# Mutational analysis of a nanobody designed against a Lachnospiraceae core-binding domain protein

The target was a core-binding (CB) domain-containing protein from Lachnospiraceae.

Target sequence (possibly a single domain of the protein): MDDLLITDSSVKKLTVNTLFERYMATKNIKERTKKNYIRMWDYRIRNTLGNIRVVDFKTSHVRTFFSALSDEGLAHSTIKGLYGLLNPSFELAVEDGIIRKNPVTGTLGDYGAPAKEKEALILEQ

Starting nanobody (numbered sequentially, not by an antibody scheme): QVQLQESGGGLVQAGGSLRLSCAASGSTSPIRFAGWYRQAPGKQREFVAISIKDMTFAAGSVKGRFTISRDNAKNTVYLQMNSLEPEDTAVYYCNVTLRGDEYWGQGTQVTVSA

This is the structural model for those sequences.
Amino acid sequence: MDDLLITDSSVKKLTVNTLFERYMATKNIKERTKKNYIRMWDYRIRNTLGNIRVVDFKTSHVRTFFSALSDEGLAHSTIKGLYGLLNPSFELAVEDGIIRKNPVTGTLGDYGAPAKEKEALILEQ
Amino acid sequence: QVQLQESGGGLVQAGGSLRLSCAASGSTSPIRFAGWYRQAPGKQREFVAISIKDMTFAAGSVKGRFTISRDNAKNTVYLQMNSLEPEDTAVYYCNVTLRGDEYWGQGTQVTVSA
Repeated sequence: MDDLLITDSSVKKLTVNTLFERYMATKNIKERTKKNYIRMWDYRIRNTLGNIRVVDFKTSHVRTFFSALSDEGLAHSTIKGLYGLLNPSFELAVEDGIIRKNPVTGTLGDYGAPAKEKEALILEQ
Repeated sequence: QVQLQESGGGLVQAGGSLRLSCAASGSTSPIRFAGWYRQAPGKQREFVAISIKDMTFAAGSVKGRFTISRDNAKNTVYLQMNSLEPEDTAVYYCNVTLRGDEYWGQGTQVTVSA
């Protein structure tokens, strides 16, 4: 009873940013690699999806986000990298019982432009 | 270069309303990612609201009172603040992303008197 009440209140306020920080804390990787992941997150997610509460997070949020990145011309490989941070973070939330289903899984799809080199050549012409 | 012009702040009595604006100039690219943040004296900057294309989300503390919106023709982001309380007193910052680059406004003071 009391444990659920305490974790329920804290869980309901948990943001996507805080979930990512928890996920990073579980990884046994070099500090340089961790800093690179945090830099990727800070550049695209921290001030966008990162502020949404985990319990309010929907698959449509991820698809809208990836669609917006695709509209800006970001390469598929860049979006795949961000997916690679979002998906396992939300898998941790499922494992911890915060949410029942991972809303990120399967959202990568075909978002993103073909390789950057092809798009850069088009812009320069 | 891209420039952000924030406006609409000021002094208002509790229960009143204000509309903040953040106009982006120097780019023809549409705003796809925008947000409002605030910082009260002695506190950390906190999230207020975001807009990603047609999706919006507001912090729990302001949900139902504050609404973020955009006018894509003017490349302008708005924050409509209703039912203002003294606890809403802070410097409000606009944040936008244009062509993958993030921009922050200079901040506008909102002061809510009892």

All structures and effects described here were predicted computationally, and none was tested by experiment.

## 1. Phe33Ile

Once Phe33Ile was in CDR1, predicted affinity was higher. Phe33 had rested against target Thr48, Phe65, Ala68, Leu69 and Glu72, whereas isoleucine kept only Thr48, Phe65 and Ala68. Meanwhile, binder Arg32 gained a salt bridge to target Glu72 and a hydrogen bond to the Asp71 backbone, and the backbone of binder Arg99 bonded to Glu72. The smaller side chain may have preserved hydrophobic packing while freeing Glu72 for polar partners. This mutant became the parent sequence.

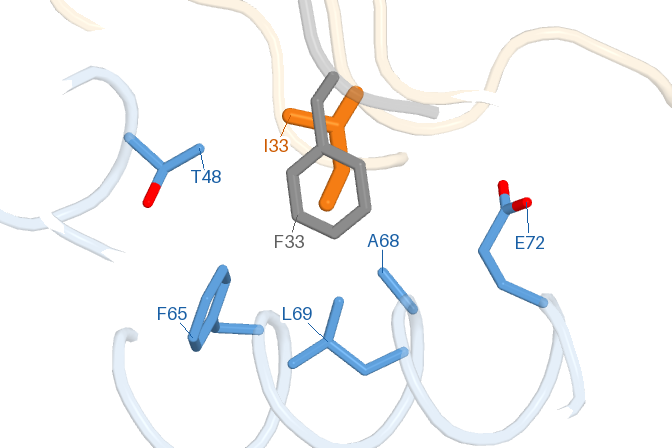
Phe33Ile with target Thr48, Phe65, Ala68, Leu69 and Glu72, showing the old side chain in gray, the new in orange and target residues in blue. Each close-up shows one of several predicted models, with close polar atoms joined by dashes; the text counts only contacts that most of the models share.

## 2. Thr97Leu and Glu102Gln

Together, the CDR3 mutations Thr97Leu and Glu102Gln represented a predicted upgrade to binding. Gln102 retained the glutamate's hydrogen bond to target Asn47 and also bonded to the Tyr43 backbone. Unlike a carboxylate, an amide can donate hydrogen bonds and carries no charge to desolvate. Thr97 had only grazed target Glu72, and leucine lay at the margins of Leu69 and Glu72. The gain could not be assigned to either mutation alone, and both were carried forward.

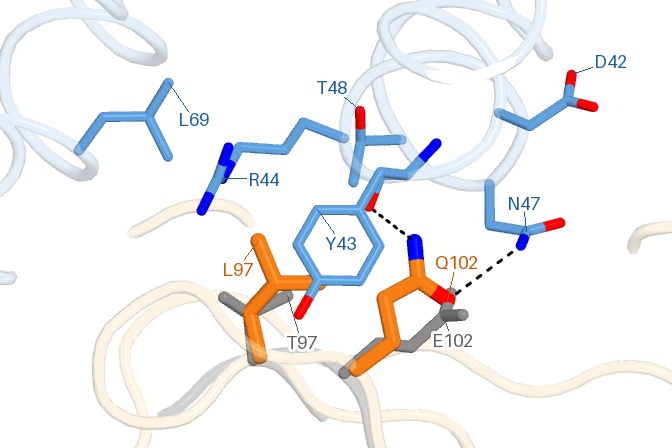
Thr97Leu and Glu102Gln with target Asp42, Tyr43, Arg44, Asn47, Thr48 and Leu69.

## 3. Asp101Ser

Incorporating Asp101Ser into CDR3 did not appreciably alter predicted affinity. Serine formed a hydrogen bond to target Tyr43, as aspartate had, which suggested that this contact did not need a negative charge. The parent sequence was retained.

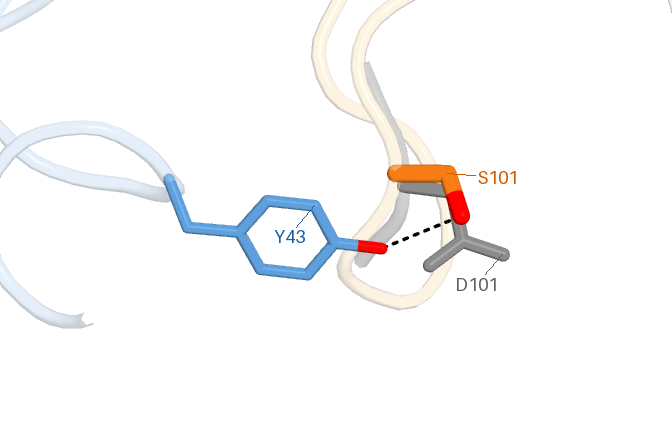
Asp101Ser beside target Tyr43.

## 4. Arg32Glu

With Arg32Glu in CDR1, computed affinity was lower. Arginine had lain against target Asp71 and formed a salt bridge with Glu72. Glutamate lost that pairing and brought its own negative charge close to Asp71, so repulsion from this acidic end of the target helix was a likely cause. Binder Gln102 gained packing against target Asn47, but this did not offset the loss, and Arg32 was kept.

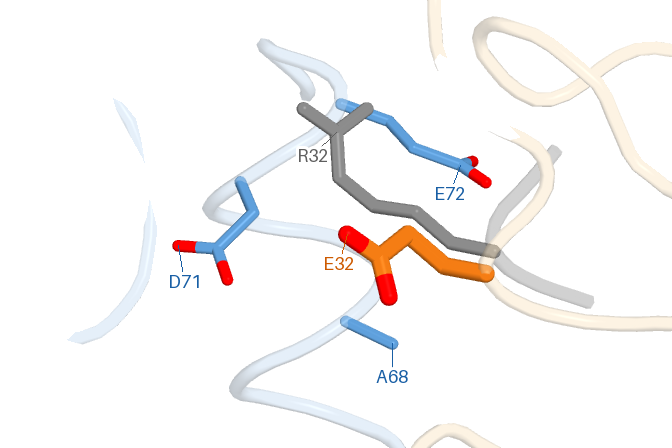
Arg32Glu with target Ala68, Asp71 and Glu72.

## 5. Pro30Lys

Pro30Lys amounted to a neutral mutation for predicted binding. Proline and lysine at this CDR1 position each made only glancing contact with target Glu72. The added positive charge formed no salt bridge, suggesting that mere proximity to an acidic residue was not enough to help. The mutation was not adopted.

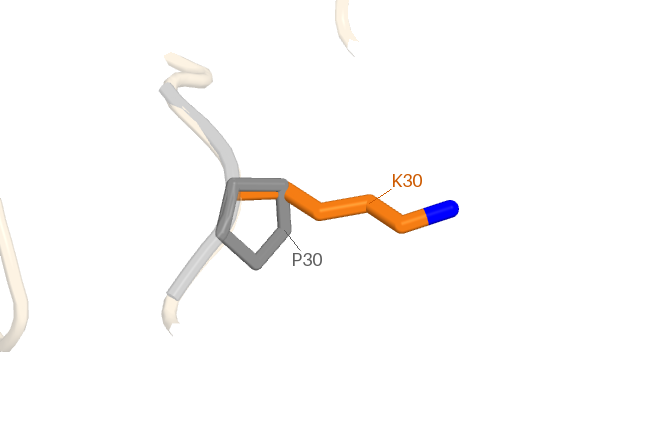
Pro30Lys, with no target residue near enough to be drawn.

## 6. Ile50Val and Gly100Ala

Incorporating Ile50Val in CDR2 and Gly100Ala in CDR3 left modelled affinity about the same. The shorter valine only skimmed target Asn47 and Thr48, where isoleucine had packed against Thr48, but binder Ile52 took up contact with that threonine. Ala100 exchanged the glycine's backbone hydrogen bond to target Arg44 for a bond to Glu72 and reached Leu74. Contacts appeared to have been redistributed without net benefit, and the parent sequence stood.

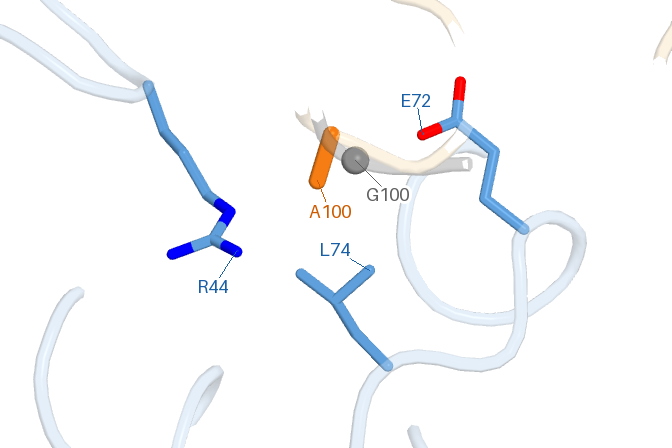
Gly100Ala with target Arg44, Glu72 and Leu74.

## 7. Met55Lys and Gly100Phe

Once Met55Lys was in CDR2 and Gly100Phe in CDR3, predicted affinity was far lower. Met55 had contacted target His61 and Thr64, and lysine kept only Thr64. Phe100 lay against target Leu74 but lacked the glycine's backbone bond to Arg44, while binder Lys53 gained packing against target Ser67. A charge in place of the nonpolar methionine, a bulky ring in the loop, or both could have been responsible. Neither mutation was kept.

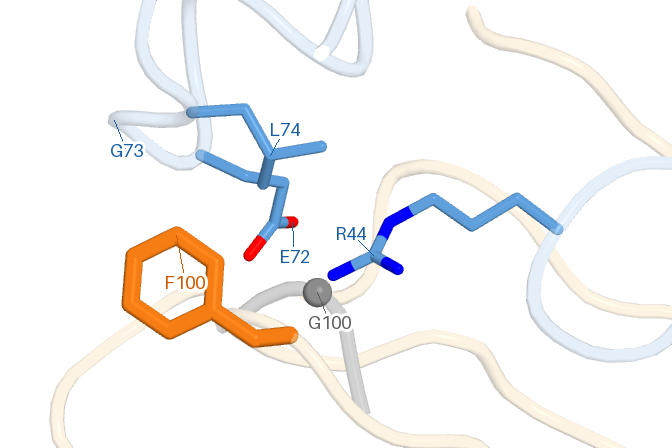
Gly100Phe with target Arg44, Glu72, Gly73 and Leu74.

## 8. Gln102Asp

Gln102Asp in CDR3 was a predicted downgrade to binding. Glutamine had hydrogen-bonded to target Asn47 and the Tyr43 backbone, whereas the shorter aspartate scarcely reached either. The mutation also restored a negative charge near target Asp42. An acid left without a partner may have been the burden here, rather than the missing bonds alone. Gln102 was retained.

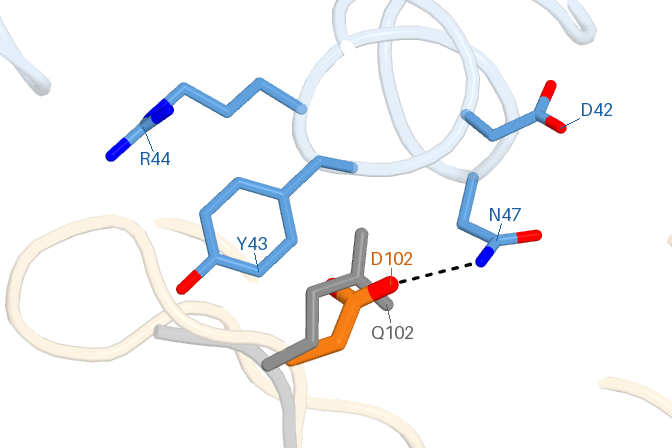
Gln102Asp with target Asp42, Tyr43, Arg44 and Asn47.

## 9. Lys53Gln

Introducing Lys53Gln into CDR2 had little effect on computed affinity. Glutamine preserved packing against target Thr64 and Ala68 but gave up the hydrogen bond to Ser67 and the salt bridge to Asp71. Those polar contacts apparently contributed little overall, as is common where water competes for the same groups. The parent sequence kept Lys53.

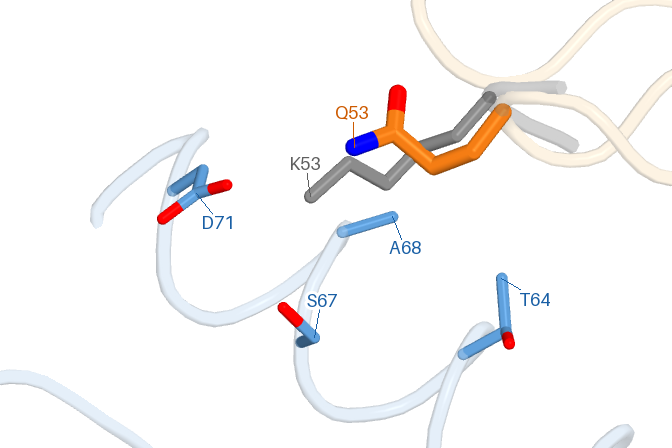
Lys53Gln with target Thr64, Ser67, Ala68 and Asp71.

## 10. Ile33Tyr and Gly100Ser

With Ile33Tyr in CDR1 and Gly100Ser in CDR3, modelled affinity was much lower. Tyrosine left the isoleucine's hydrophobic partners, target Phe65 and Ala68, to lie against Asn47 and Thr48 and bond to the Asn47 backbone. The backbone bond from binder position 100 moved from target Arg44 to Tyr43. Binder Arg32 lost its salt bridge to target Glu72, although binder Tyr37 and Lys53 gained packing against target Asn51 and Ser67, respectively.

A poor fit for aromatic rings at position 33 would agree with the Phe33Ile result, but a contribution from Ser100 could not be excluded. The mutant was discarded.

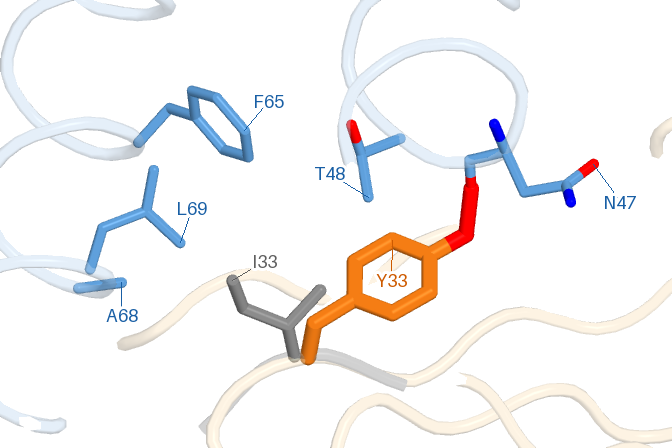
Ile33Tyr with target Asn47, Thr48, Phe65, Ala68 and Leu69.

## 11. Phe57Tyr

Phe57Tyr in CDR2 counted as an upgrade to predicted binding. Phenylalanine had rested against target Ile52 and His61. Tyrosine stayed on target Ile52, packed against Asp56 in place of His61, and formed hydrogen bonds to Asp56 and the Arg53 backbone. The added hydroxyl probably suited this site because polar partners lay just beyond the nonpolar surface covered by the ring. This mutant became the parent sequence.

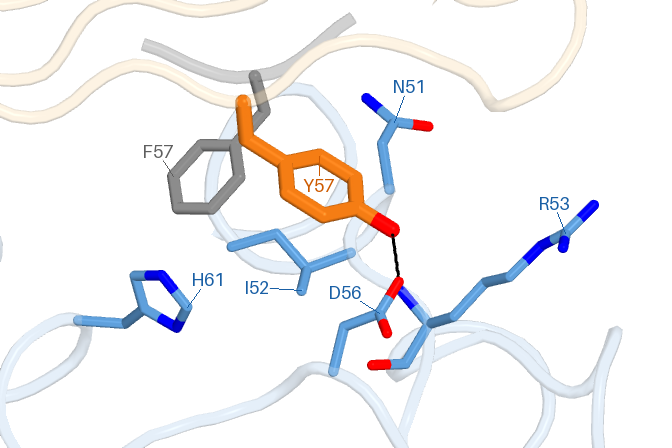
Phe57Tyr with target Asn51, Ile52, Arg53, Asp56 and His61.

## 12. Arg32Leu and Tyr57Gly

Incorporating Arg32Leu in CDR1 and Tyr57Gly in CDR2 sharply reduced predicted affinity. Leucine kept contact with target Ala68 but lost Asp71 and Glu72, including the salt bridge. Glycine, having no side chain, preserved none of the tyrosine's contacts with target Ile52, Arg53 and Asp56. Separate parts of the interface were thus stripped at once, and their shares of the loss were unresolved. Neither mutation was carried forward.

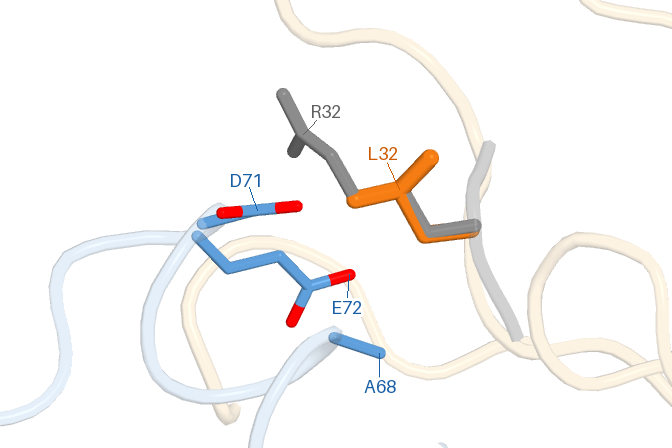
Arg32Leu with target Ala68, Asp71 and Glu72.

## 13. Leu98Asp and Gly100Ile

Once Leu98Asp and Gly100Ile were in CDR3, computed affinity was essentially unchanged. Position 98 remained peripheral, with aspartate brushing target Arg44 as well as Glu72. Ile100 lost the glycine's backbone bonds to those residues, and binder Asp101 lost its bond to target Tyr43. In apparent compensation, binder Leu97 packed against Arg44, while binder Arg99 made a backbone bond to Arg44 and lay against Glu72. The loop seemed able to adopt a comparable alternative arrangement. The parent sequence was retained.

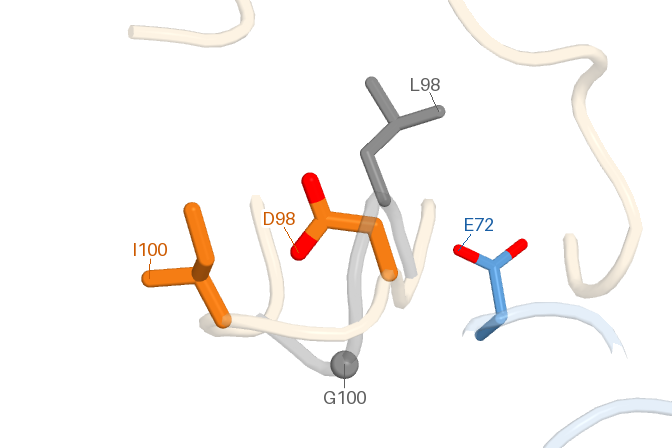
Leu98Asp and Gly100Ile near target Glu72, with the previous binder superimposed on the new pose.

## 14. Ile50Trp and Tyr57Phe

The CDR2 pair Ile50Trp and Tyr57Phe represented a large predicted downgrade to binding. Tryptophan kept the isoleucine's contact with target Thr48, bonded to its backbone and reached target Ile52, but binder Ile33 lost contact with Thr48. Phe57 retained only target Ile52, forfeiting the bonds to Arg53 and Asp56. Reversal of the favorable Phe57Tyr mutation probably explained part of the decline, and crowding by the indole may have added to it. The mutant was set aside.

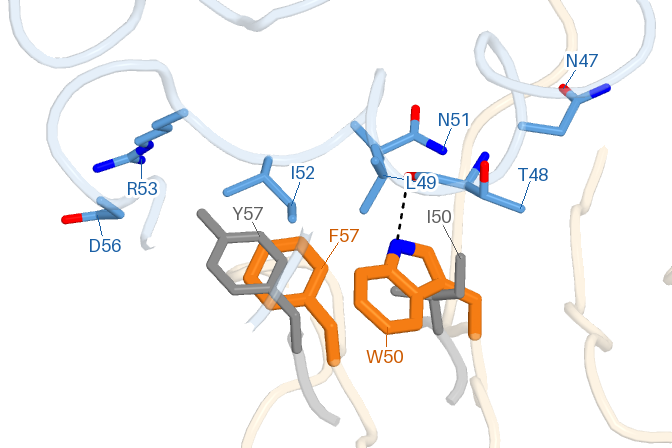
Ile50Trp and Tyr57Phe with target residues including Thr48, Ile52, Arg53 and Asp56.

## 15. Ile50Val and Gly100His

Incorporating Ile50Val in CDR2 and Gly100His in CDR3 did not noticeably change modelled affinity. Here valine maintained packing against target Thr48, and binder Ile52 gained contact with target Leu49. His100 replaced backbone bonds to target Arg44 and Glu72 with a bond to Tyr43 and leaned on Leu74. Bulk at position 100 therefore seemed tolerable, at least in this combination. Neither mutation was adopted.

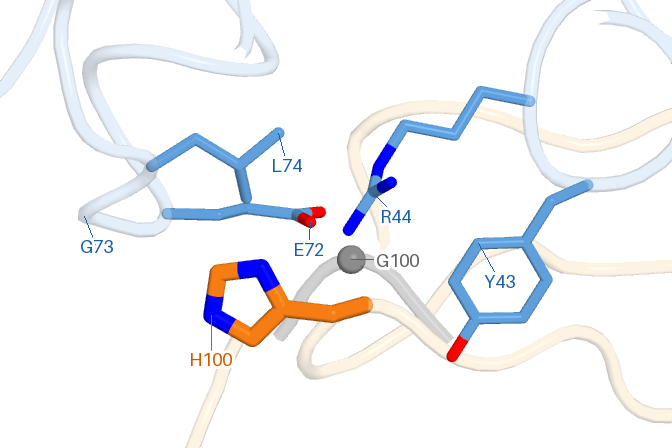
Gly100His with target Tyr43, Arg44, Glu72, Gly73 and Leu74.

## 16. Arg32His and Asn95His

With Arg32His in CDR1 and Asn95His in CDR3, predicted affinity stayed about level. His32 remained against target Ala68 and Asp71 but lost the arginine's packing and salt bridge with Glu72. His95 packed against target Asn47, which asparagine had hardly reached. Either the salt bridge was dispensable or the new contact made up for it. The parent sequence was unchanged.

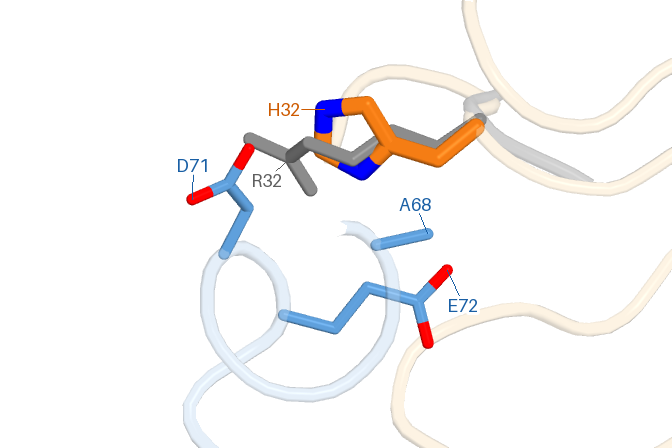
Arg32His with target Ala68, Asp71 and Glu72.

## 17. Leu98Ser

Leu98Ser in CDR3 could be regarded as neutral for computed binding. Both side chains made only marginal contact with target Glu72, so exchanging a hydrophobic group for a small polar one probably removed little from the interface. Leu98 was kept.

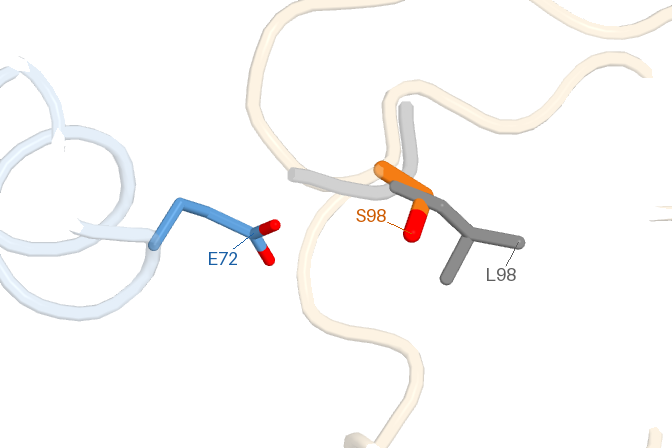
Leu98Ser near target Glu72.

## 18. Asn95Ser

Incorporating Asn95Ser into CDR3 left predicted affinity much as it was. Asparagine had lightly touched target Asn47, and serine made no persistent target contact. Binder Gln102 also lost its hydrogen bonds to Asn47 and the backbones of target Asp42 and Tyr43. The contacts did not explain why this carried no evident cost. The mutation was not adopted.

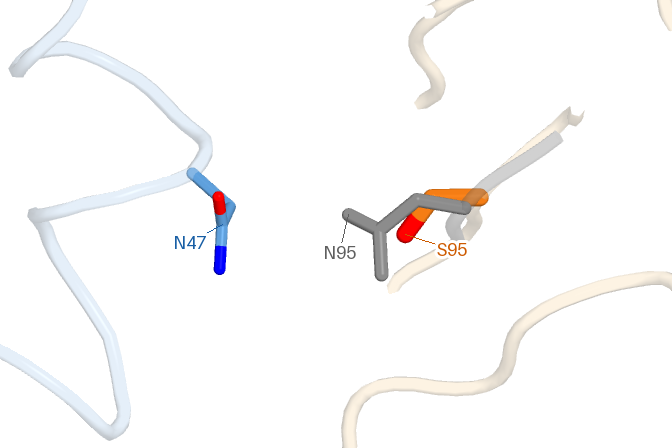
Asn95Ser near target Asn47.

## Final design and target preferences

The best design was mutant 11, which carried Phe33Ile, Phe57Tyr, Thr97Leu and Glu102Gln. It was predicted to bind far better than the starting nanobody, and its interface was modelled with confidence.

Final sequence: QVQLQESGGGLVQAGGSLRLSCAASGSTSPIRIAGWYRQAPGKQREFVAISIKDMTYAAGSVKGRFTISRDNAKNTVYLQMNSLEPEDTAVYYCNVLLRGDQYWGQGTQVTVSA

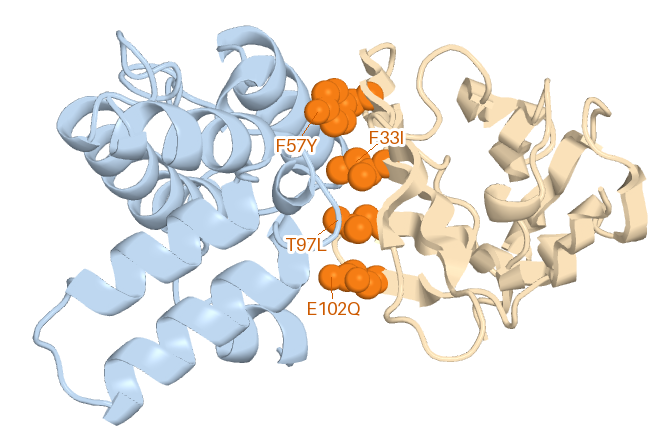
The final complex, with the target in pale blue, the binder in pale orange and side chains that differ from the start as orange spheres.

The predictions most clearly favored a compact hydrophobic side chain at binder position 33, against target Thr48, Phe65 and Ala68, and tyrosine at position 57, covering target Ile52 while bonding to Asp56 and the Arg53 backbone. They also favored Leu97 together with an uncharged Gln102, near target Thr48 and Asn47, respectively. Arginine suited position 32, opposite target Asp71 and Glu72, although histidine was tolerated alongside Asn95His.

Binder framework residues Tyr37, Phe47 and Trp104 covered target Asn47 and Asn51, and binder Ile52 met target Thr64 and Phe65, but none was varied. Binder positions 30, 53, 95, 98 and 101 accepted the substitutions tried without predicted gain, as did position 100 with alanine, isoleucine or histidine in double mutants.

The predictions disfavored acidic side chains at binder positions 32 and 102, aromatic rings at 33 and loss of the tyrosine at 57. Tryptophan at 50, lysine at 55 and phenylalanine or serine at 100 warranted caution, although each appeared only alongside another mutation that could have caused the decline.